# Side-chain changes in a minibinder against a stress-response A/B barrel protein

The target was a stress-response A/B barrel domain-containing protein from leotiomyceta.

Target sequence: MTVTHIVLFAFKKDAQPSDVKDACVQMLALKDNCLHPTSGKPYIVSSQGGLNNSPEGMSDGHEHGFVVEFASVEDRDYYVHKDPSHTKFKDMVIPLVTGVKVVDFEAGVF

Starting binder sequence: NEQDEDDQRAAIVVFKFARFRVRSLLADPDGDTEEADAALRKMLKYLNDLKRLLKKQGGRNRRLKRTIRRFKREYRELKAANRALKRRRALQ

Folding the sequences together gives this model.
């Protein structure tokens, strides 16, 4: 069963725009950089993200969103717990944010 | 003020990520206890930042006070767990 992983970032108001842009680029680059520990191959099925353009005013400062797909719970668990590229990315992004929201689900499971 | 609120939110985020890192390392049979110590130090640093922010507010922020109490407990528990794991591995 595939896992959908949603991440919303609230960047600090004083974060440099170039640092925010780089963080977003590096988030998308995880699809290429995160390698499966057994196969040595990329294991993220898809990744996309962007700047909020919703007019409803309900983002609560989380203006950058990302949707990542994993083929399995096991791949998602490796990503969040062990993957060194993901860990390095978190270390880079953490100083830039005042909020992170994460929601994971399997399609149709409520 | 707004900067103090942002600093508070940022410290909470970093504490939570460090906490998750420690938990992940402790649950991994091959988890590096020295890396967990580094993450525990980060938890403590940002916990201390939150304490300074509470003091700057004259101690009047009940929600922040409750958060600090919870984070102190979690830090102590995870630090003790990592120490116990080190001892168990040294006996193997």
């Amino acid at each position: 069963m595939t896992v959908t992983h949603i991440v919303l970032f609230a960047f600090k108001k004083d974060a440099q725009p170039s640092d925010v842009k780089d963080a977003c680029v590096q988030m998308l680059a995880l699809k290429d950089n995160c390698l499966h520990p057994t196969s040595g191959k990329p294991y993220i099925v898809s990744s996309q993200g962007g700047l909020n353009n919703s007019p409803e005013g309900m983002s609560d400062g989380h203006e950058h969103g990302f949707v990542v797909e994993f083929a399995s719970v096991e791949d998602r668990d490796y990503y969040v717990h062990k993957d060194p590229s993901h860990t390095k990315f978190k270390d880079m992004v953490i100083p830039l944010v005042t909020g992170v929201k994460v929601v994971d689900f399997e399609a149709g499971v409520f | 003020n707004e900067q103090d609120e942002d600093d508070q939110r940022a410290a909470i985020v970093v504490f939570k990520f460090a906490r998750f890192r420690v938990r992940s390392l402790l649950a991994d049979p091959d988890g590096d206890t020295e890396e967990a110590d580094a993450a525990l130090r980060k938890m403590l640093k940002y916990l201390n930042d939150l304490k300074r922010l509470l003091k700057k507010q004259g101690g009047r922020n009940r929600r922040l006070k409750r958060t600090i109490r919870r984070f102190k407990r979690e830090y102590r528990e995870l630090k003790a767990a990592n120490r116990a794991l080190k001892r168990r591995r040294a006996l193997q």

Every structure and outcome described here was predicted by computer, and none was measured in an experiment.

## V14Y and K42Y

The first mutant combined V14Y with K42Y and scored far below the starting design. In the binder's first helix, V14 had rested against target I94, while K42 in the second helix had only grazed target D91. With both tyrosines present, the binder could not be placed reliably on the target. A large ring may have crowded I94, but neither change was tested alone. The start remained the incumbent, the best design so far.

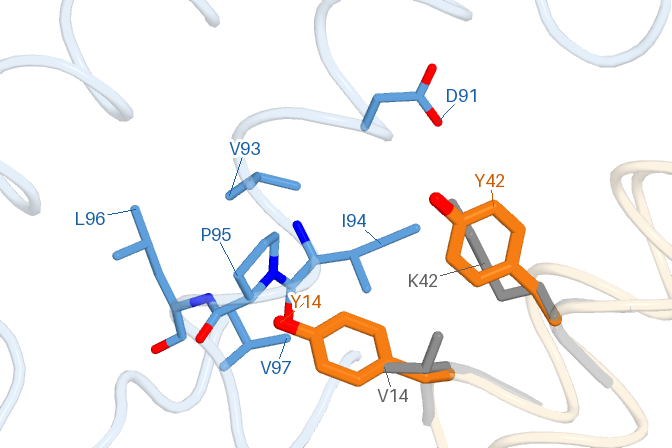
V14Y and K42Y are overlaid on the earlier design's pose near target D91 and I94, with old side chains in gray, new ones in orange and target residues in blue. Each close-up shows one of several predicted models, with close polar atoms joined by dashes; the text counts only contacts that most of the models share.

## R21L

Computed binding went down sharply with R21L. The arginine had made only glancing contact with target H81 and T87, yet the leucine mutant had no dependable pose. Such light contacts hardly explain the size of the drop, though a branched, oily side chain may be a poor neighbor for these polar residues.

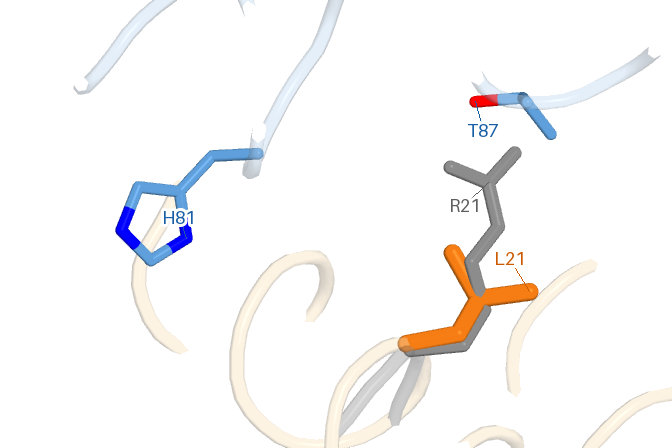
R21L is superimposed on the earlier design's pose beside target H81 and T87.

## F20V

F20V ranked worse than the incumbent. The phenylalanine had lain against V80 and H81 in a helical part of the target, and with valine the binder's placement became uncertain. Valine is also hydrophobic, but it probably lacked the reach and flat face needed to cover that pair.

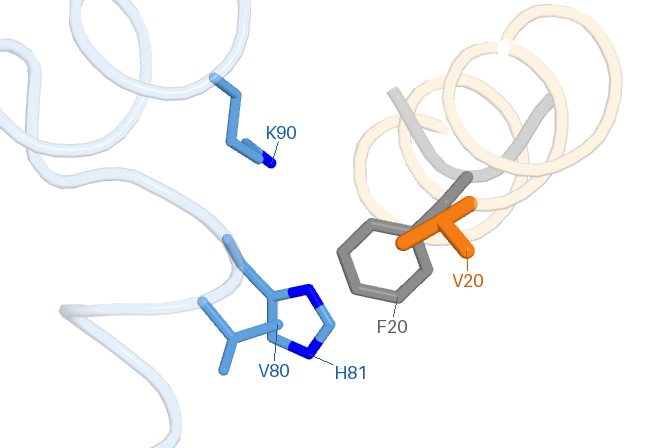
F20V is shown with target V80, H81 and K90.

## F17P

The F17P mutant was far inferior by the score. Binder F17 had touched target K90, I94 and V100, and no convincing complex emerged once it was replaced. Proline removes most of that hydrophobic surface and cannot donate the backbone hydrogen bond a helix relies on, so it may also have distorted the binder's main contact helix.

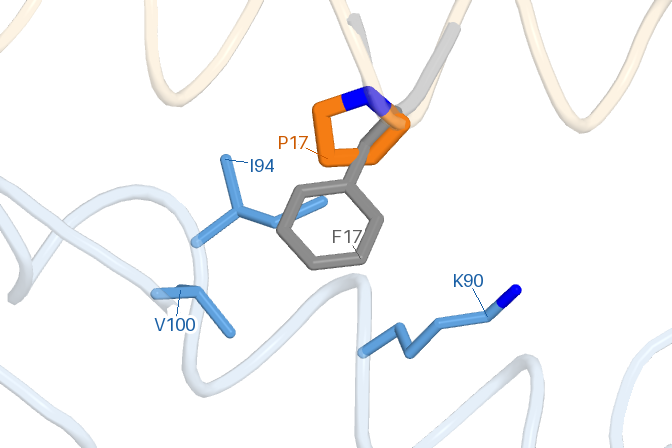
F17P is laid onto the earlier design's pose next to target K90, I94 and V100.

## R21Q

R21Q scored about level with the incumbent and was not kept. Where arginine had brushed target H81 and T87, glutamine made no lasting contact. Set beside the leucine result, this suggests that binder position 21 could do without a positive charge at this stage, provided the side chain stayed polar and flexible.

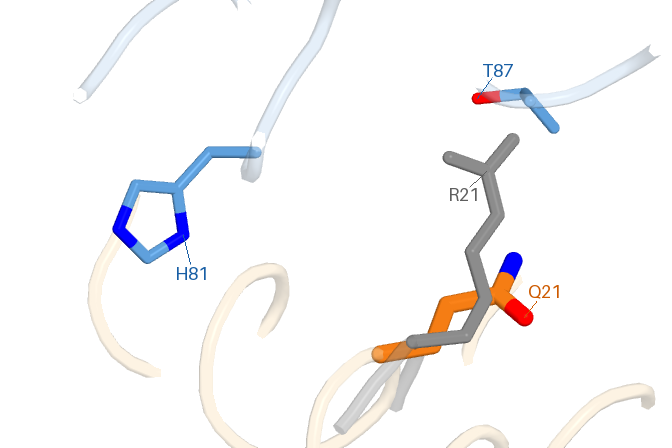
R21Q appears alongside target H81 and T87.

## A18Y

With A18Y, computed binding went up by a wide margin, and the mutant became the incumbent. Alanine had made no consistent contact with the target, and even the tyrosine only skimmed target D91 and I94.

More happened one helical turn away, where binder R21 gained a salt bridge with target D91 and a hydrogen bond to the backbone of target T87. Binder F17 meanwhile lost touch with target V100. The tyrosine plausibly helped indirectly, by settling the helix or the arginine into a position where those polar bonds could form.

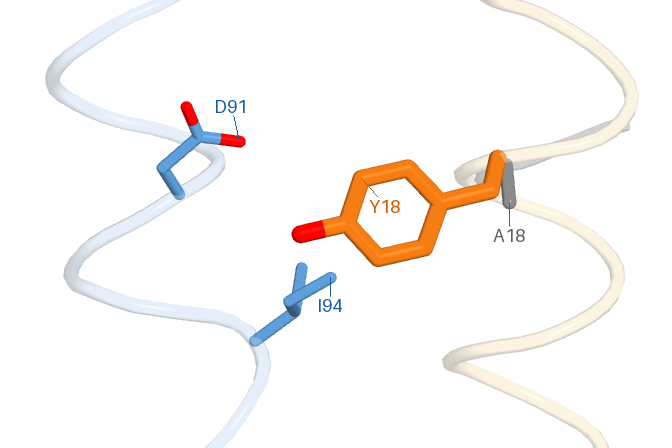
A18Y is drawn with target D91 and I94.

## F20I

F20I, made on the design carrying Y18, ranked far worse. Isoleucine did not maintain the ring's contacts with target V80 and H81. The hydrogen bonds from binder R21 to target T87 and from binder S24 to target H81 also disappeared, as did the contact of binder V13 with target G99. Further along, binder D6 and A10 picked up contacts with the target's K12 to D14 loop, hinting that the helix shifted once the ring was gone.

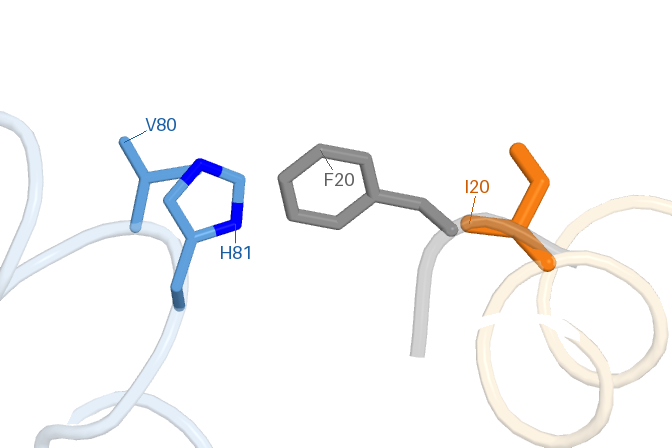
F20I is seen beside target V80 and H81.

## F17L

Computed binding was essentially unchanged by F17L, so the incumbent stayed. Leucine held on to target I94 but gave up target K90, and binder R21 lost its hydrogen bond to the target T87 backbone. An aromatic ring therefore seemed dispensable at position 17, as long as a hydrophobic side chain suited to a helix still covered I94.

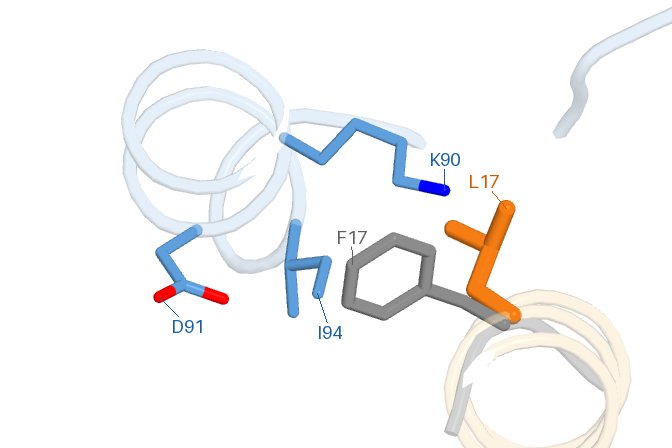
F17L is pictured with target K90, D91 and I94.

## F20H

The F20H mutant scored far below the incumbent. Histidine found no stable partner where phenylalanine had met target V80 and H81. As with isoleucine, the start of the helix gained contacts with the target's loop, here through binder Q3 and D6, while binder V13 left target G99 and binder R21 lost its bond to target T87. A smaller, more polar ring was apparently no substitute.

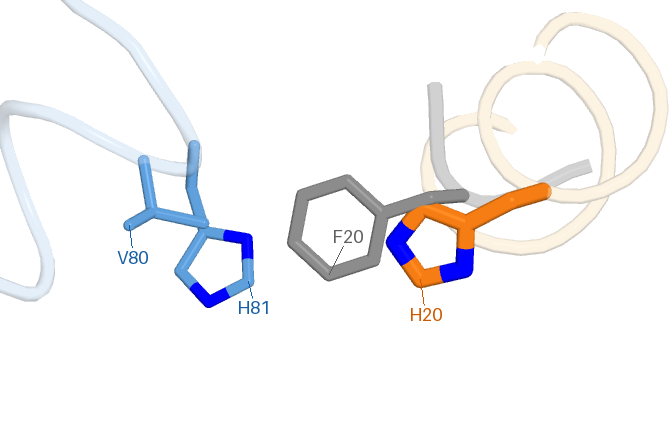
The close-up shows F20H with target V80 and H81.

## D6E and F17M

Together, D6E and F17M were superior by the score, and both were carried forward with Y18. Binder D6 had leaned on target T98 alone. Glutamate, longer by one carbon, kept that contact, reached target K12 and K13, and formed a hydrogen bond to the K13 backbone, although it also came near the like charge of target D14.

Binder M17 covered target K90 and I94 as phenylalanine had. Elsewhere, binder V13 gained contact with target V100 and binder R21 lost its backbone bond to target T87. The added reach at position 6 is an appealing explanation, but the improvement can be assigned only to the pair.

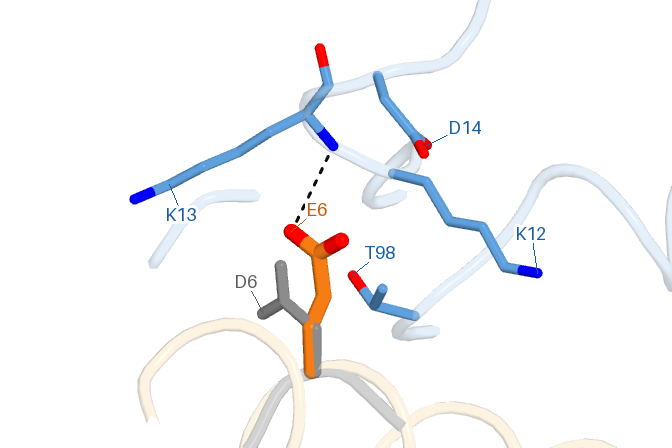
D6E is shown among target K12, K13, D14 and T98.

## F20Y

F20Y sent computed binding steeply down. The phenylalanine had been seated on target V80 and H81, whereas the tyrosine mutant had no trustworthy placement. The two side chains differ only by a hydroxyl group, which suggests that the site lacked either room or a hydrogen-bonding partner for a polar tip.

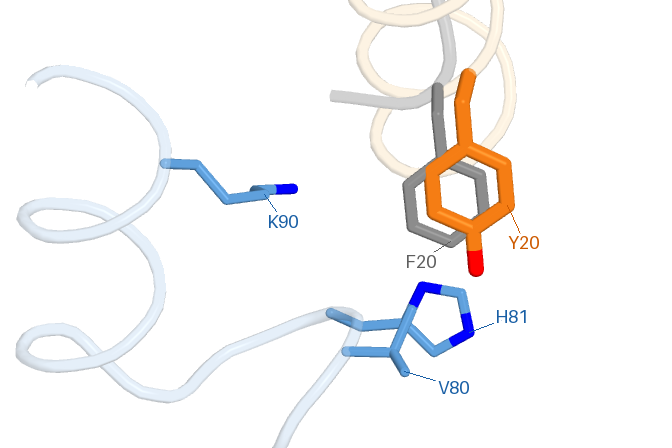
F20Y is displayed with target V80, H81 and K90.

## E6R and Y18Q

Pairing E6R with Y18Q gave a mutant that ranked far worse. Binder E6 had engaged target K12, K13 and T98, and binder Y18 had by now settled against target I94. After the changes, the arrangement of the complex was uncertain. Arginine might have been repelled by the two lysines despite the nearby target D14, and glutamine offers less surface to I94, but the two effects could not be separated.

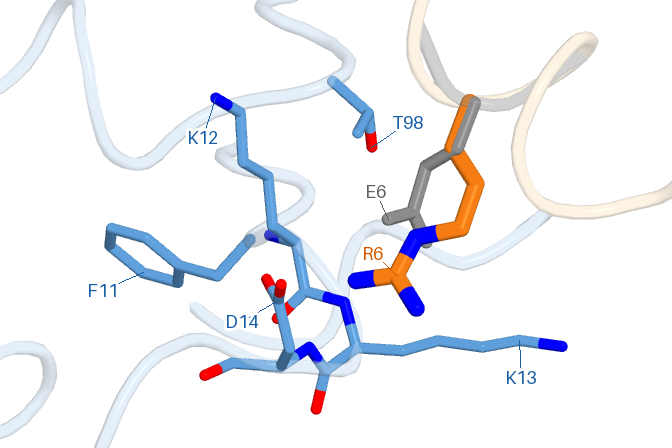
E6R is overlaid on the earlier design's pose near target K12, K13, D14 and T98.

## S24E

By the score, S24E was far inferior to the incumbent. Like serine, glutamate touched target H81 and formed a hydrogen bond with it, so the differences lay elsewhere. Binder R21 lost its salt bridge with target D91 and gained a bond to the H81 backbone. Binder D28 came away from target K82, and binder V13 from target V100. The longer, acidic side chain may have displaced this end of the helix or drawn R21 away from its partner.

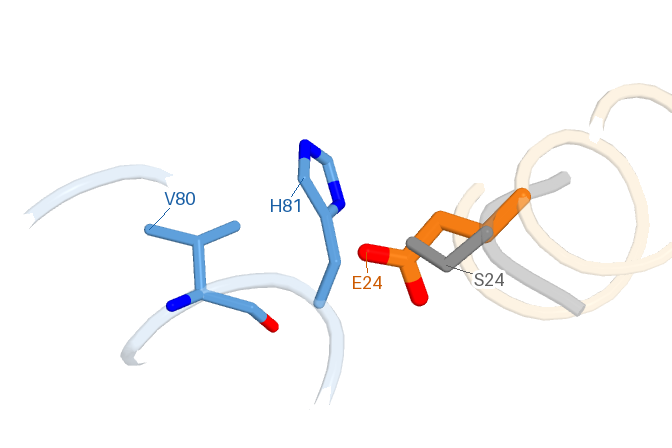
S24E appears next to target V80 and H81.

## V14A

V14A scored above the incumbent and joined the retained changes. Valine had sat against target I94, which alanine only just reached. However, binder Y18 gained a hydrogen bond to target D91, binder R21 recovered its bond to the target T87 backbone, and binder R9 rested on target T98. Binder V13 loosened its contacts with target G99 and V100.

A smaller residue may have let its neighbors seat better. That would fit the poor showing of tyrosine at position 14, although that mutant carried a second change.

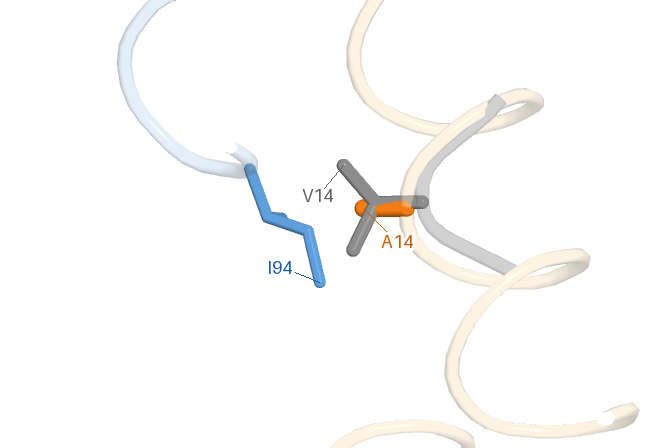
V14A is drawn beside target I94.

## R21K

Computed binding went down with R21K. Arginine had linked the backbone of target T87 with the carboxylate of target D91, while lysine made a hydrogen bond to T87 and no salt bridge. Both are positively charged, so the likely difference was arginine's broad, forked end, which can serve two partners at once. The earlier tolerance of glutamine dated from before these bonds had formed.

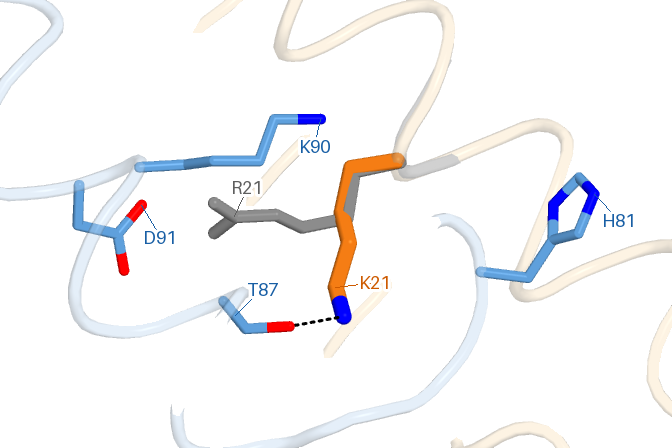
R21K is shown with target H81, T87, K90 and D91.

## E2M and S24R

The mutant carrying E2M and S24R scored far below the incumbent. Binder E2 had formed a salt bridge with target K13, which methionine merely grazed. Binder R24 stayed against target H81 and bonded to its backbone, but binder D28 no longer lay against target K82. The lost charge pair, the extra bulk at position 24 or both could have been responsible.

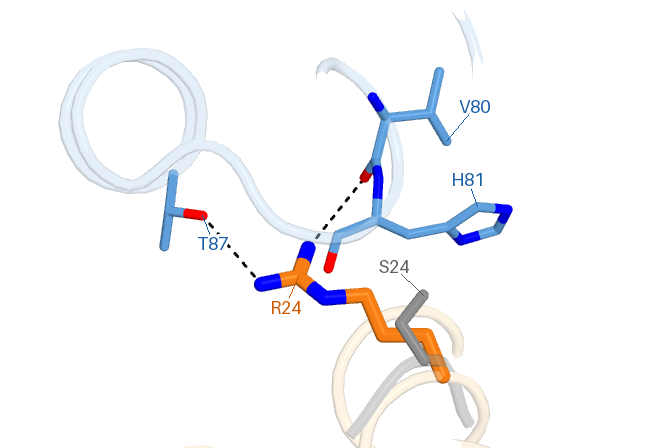
S24R is pictured near target V80, H81 and T87.

## E2D

E2D ranked about the same as the incumbent, which kept its place. The shorter aspartate lost the salt bridge to target K13 and made no other persistent contact. That bridge thus appeared to be worth little. This points toward S24R as the costlier change in the previous mutant, without proving it, since aspartate preserves a negative charge that methionine removes.

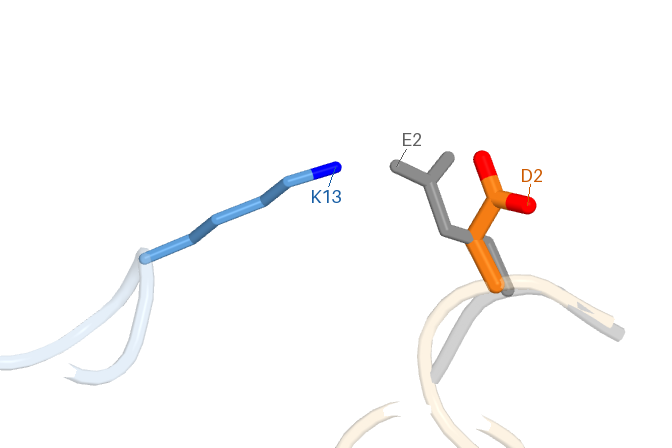
E2D is seen with target K13.

## V13Q and S24N

V13Q combined with S24N was inferior by the score. Binder V13 had lightly touched the target from V97 to V100, whereas glutamine lay against T98, G99 and V100 in the target's strand and bonded to the V100 backbone. Binder N24 retained both the contact and the hydrogen bond with target H81.

Against these gains, binder R9 slipped off target T98 and binder D28 off target K82. The latter loss accompanied every larger residue tried at position 24, though a cost from partly burying the polar Q13 cannot be excluded.

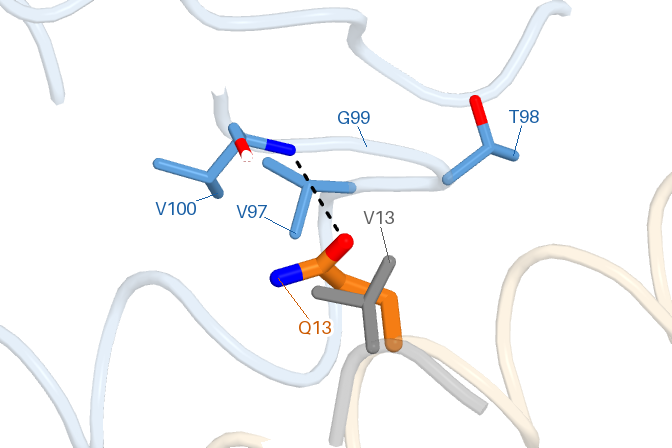
V13Q is displayed along target V97, T98, G99 and V100.

## The design with D6E, V14A, F17M and A18Y

The best design overall carried D6E, V14A, F17M and A18Y, all in the first helix. It ranked far better than the start, and its interface was predicted with confidence.

Final binder sequence: NEQDEEDQRAAIVAFKMYRFRVRSLLADPDGDTEEADAALRKMLKYLNDLKRLLKKQGGRNRRLKRTIRRFKREYRELKAANRALKRRRALQ

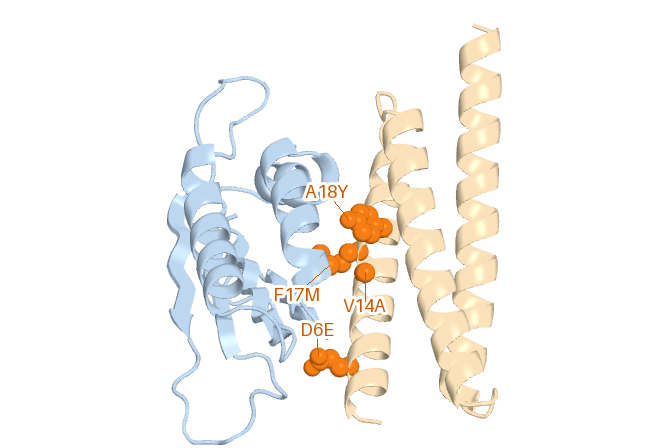
The whole final complex is shown with the target in pale blue, the binder in pale orange and the side chains that differ from the start as orange spheres.

## What this target wants from a binder

The predictions favor a helix whose interface centers on binder positions 17, 18, 20 and 21. Position 20 called for phenylalanine against target V80 and H81, since valine, isoleucine, histidine and tyrosine all ranked lower. Position 17 was more forgiving, accepting phenylalanine, leucine or methionine over target I94. Tyrosine at 18 and arginine at 21 were favored around target D91, with the arginine also reaching the target T87 backbone.

Beside these, the predictions favor small residues: alanine at binder position 14 near target I94, and serine at 24 on target H81, leaving binder D28 to pair with target K82. Glutamate at binder position 6 reached the target's K12 and K13, though its benefit was seen only together with M17. The salt bridge from binder position 2 looked optional.

For predicted binding, the choices to avoid are proline at 17, any of the tested replacements at 20, and leucine or lysine at 21. Larger residues at 24, and possibly at 14, also look unfavorable, although much of that evidence came from paired changes.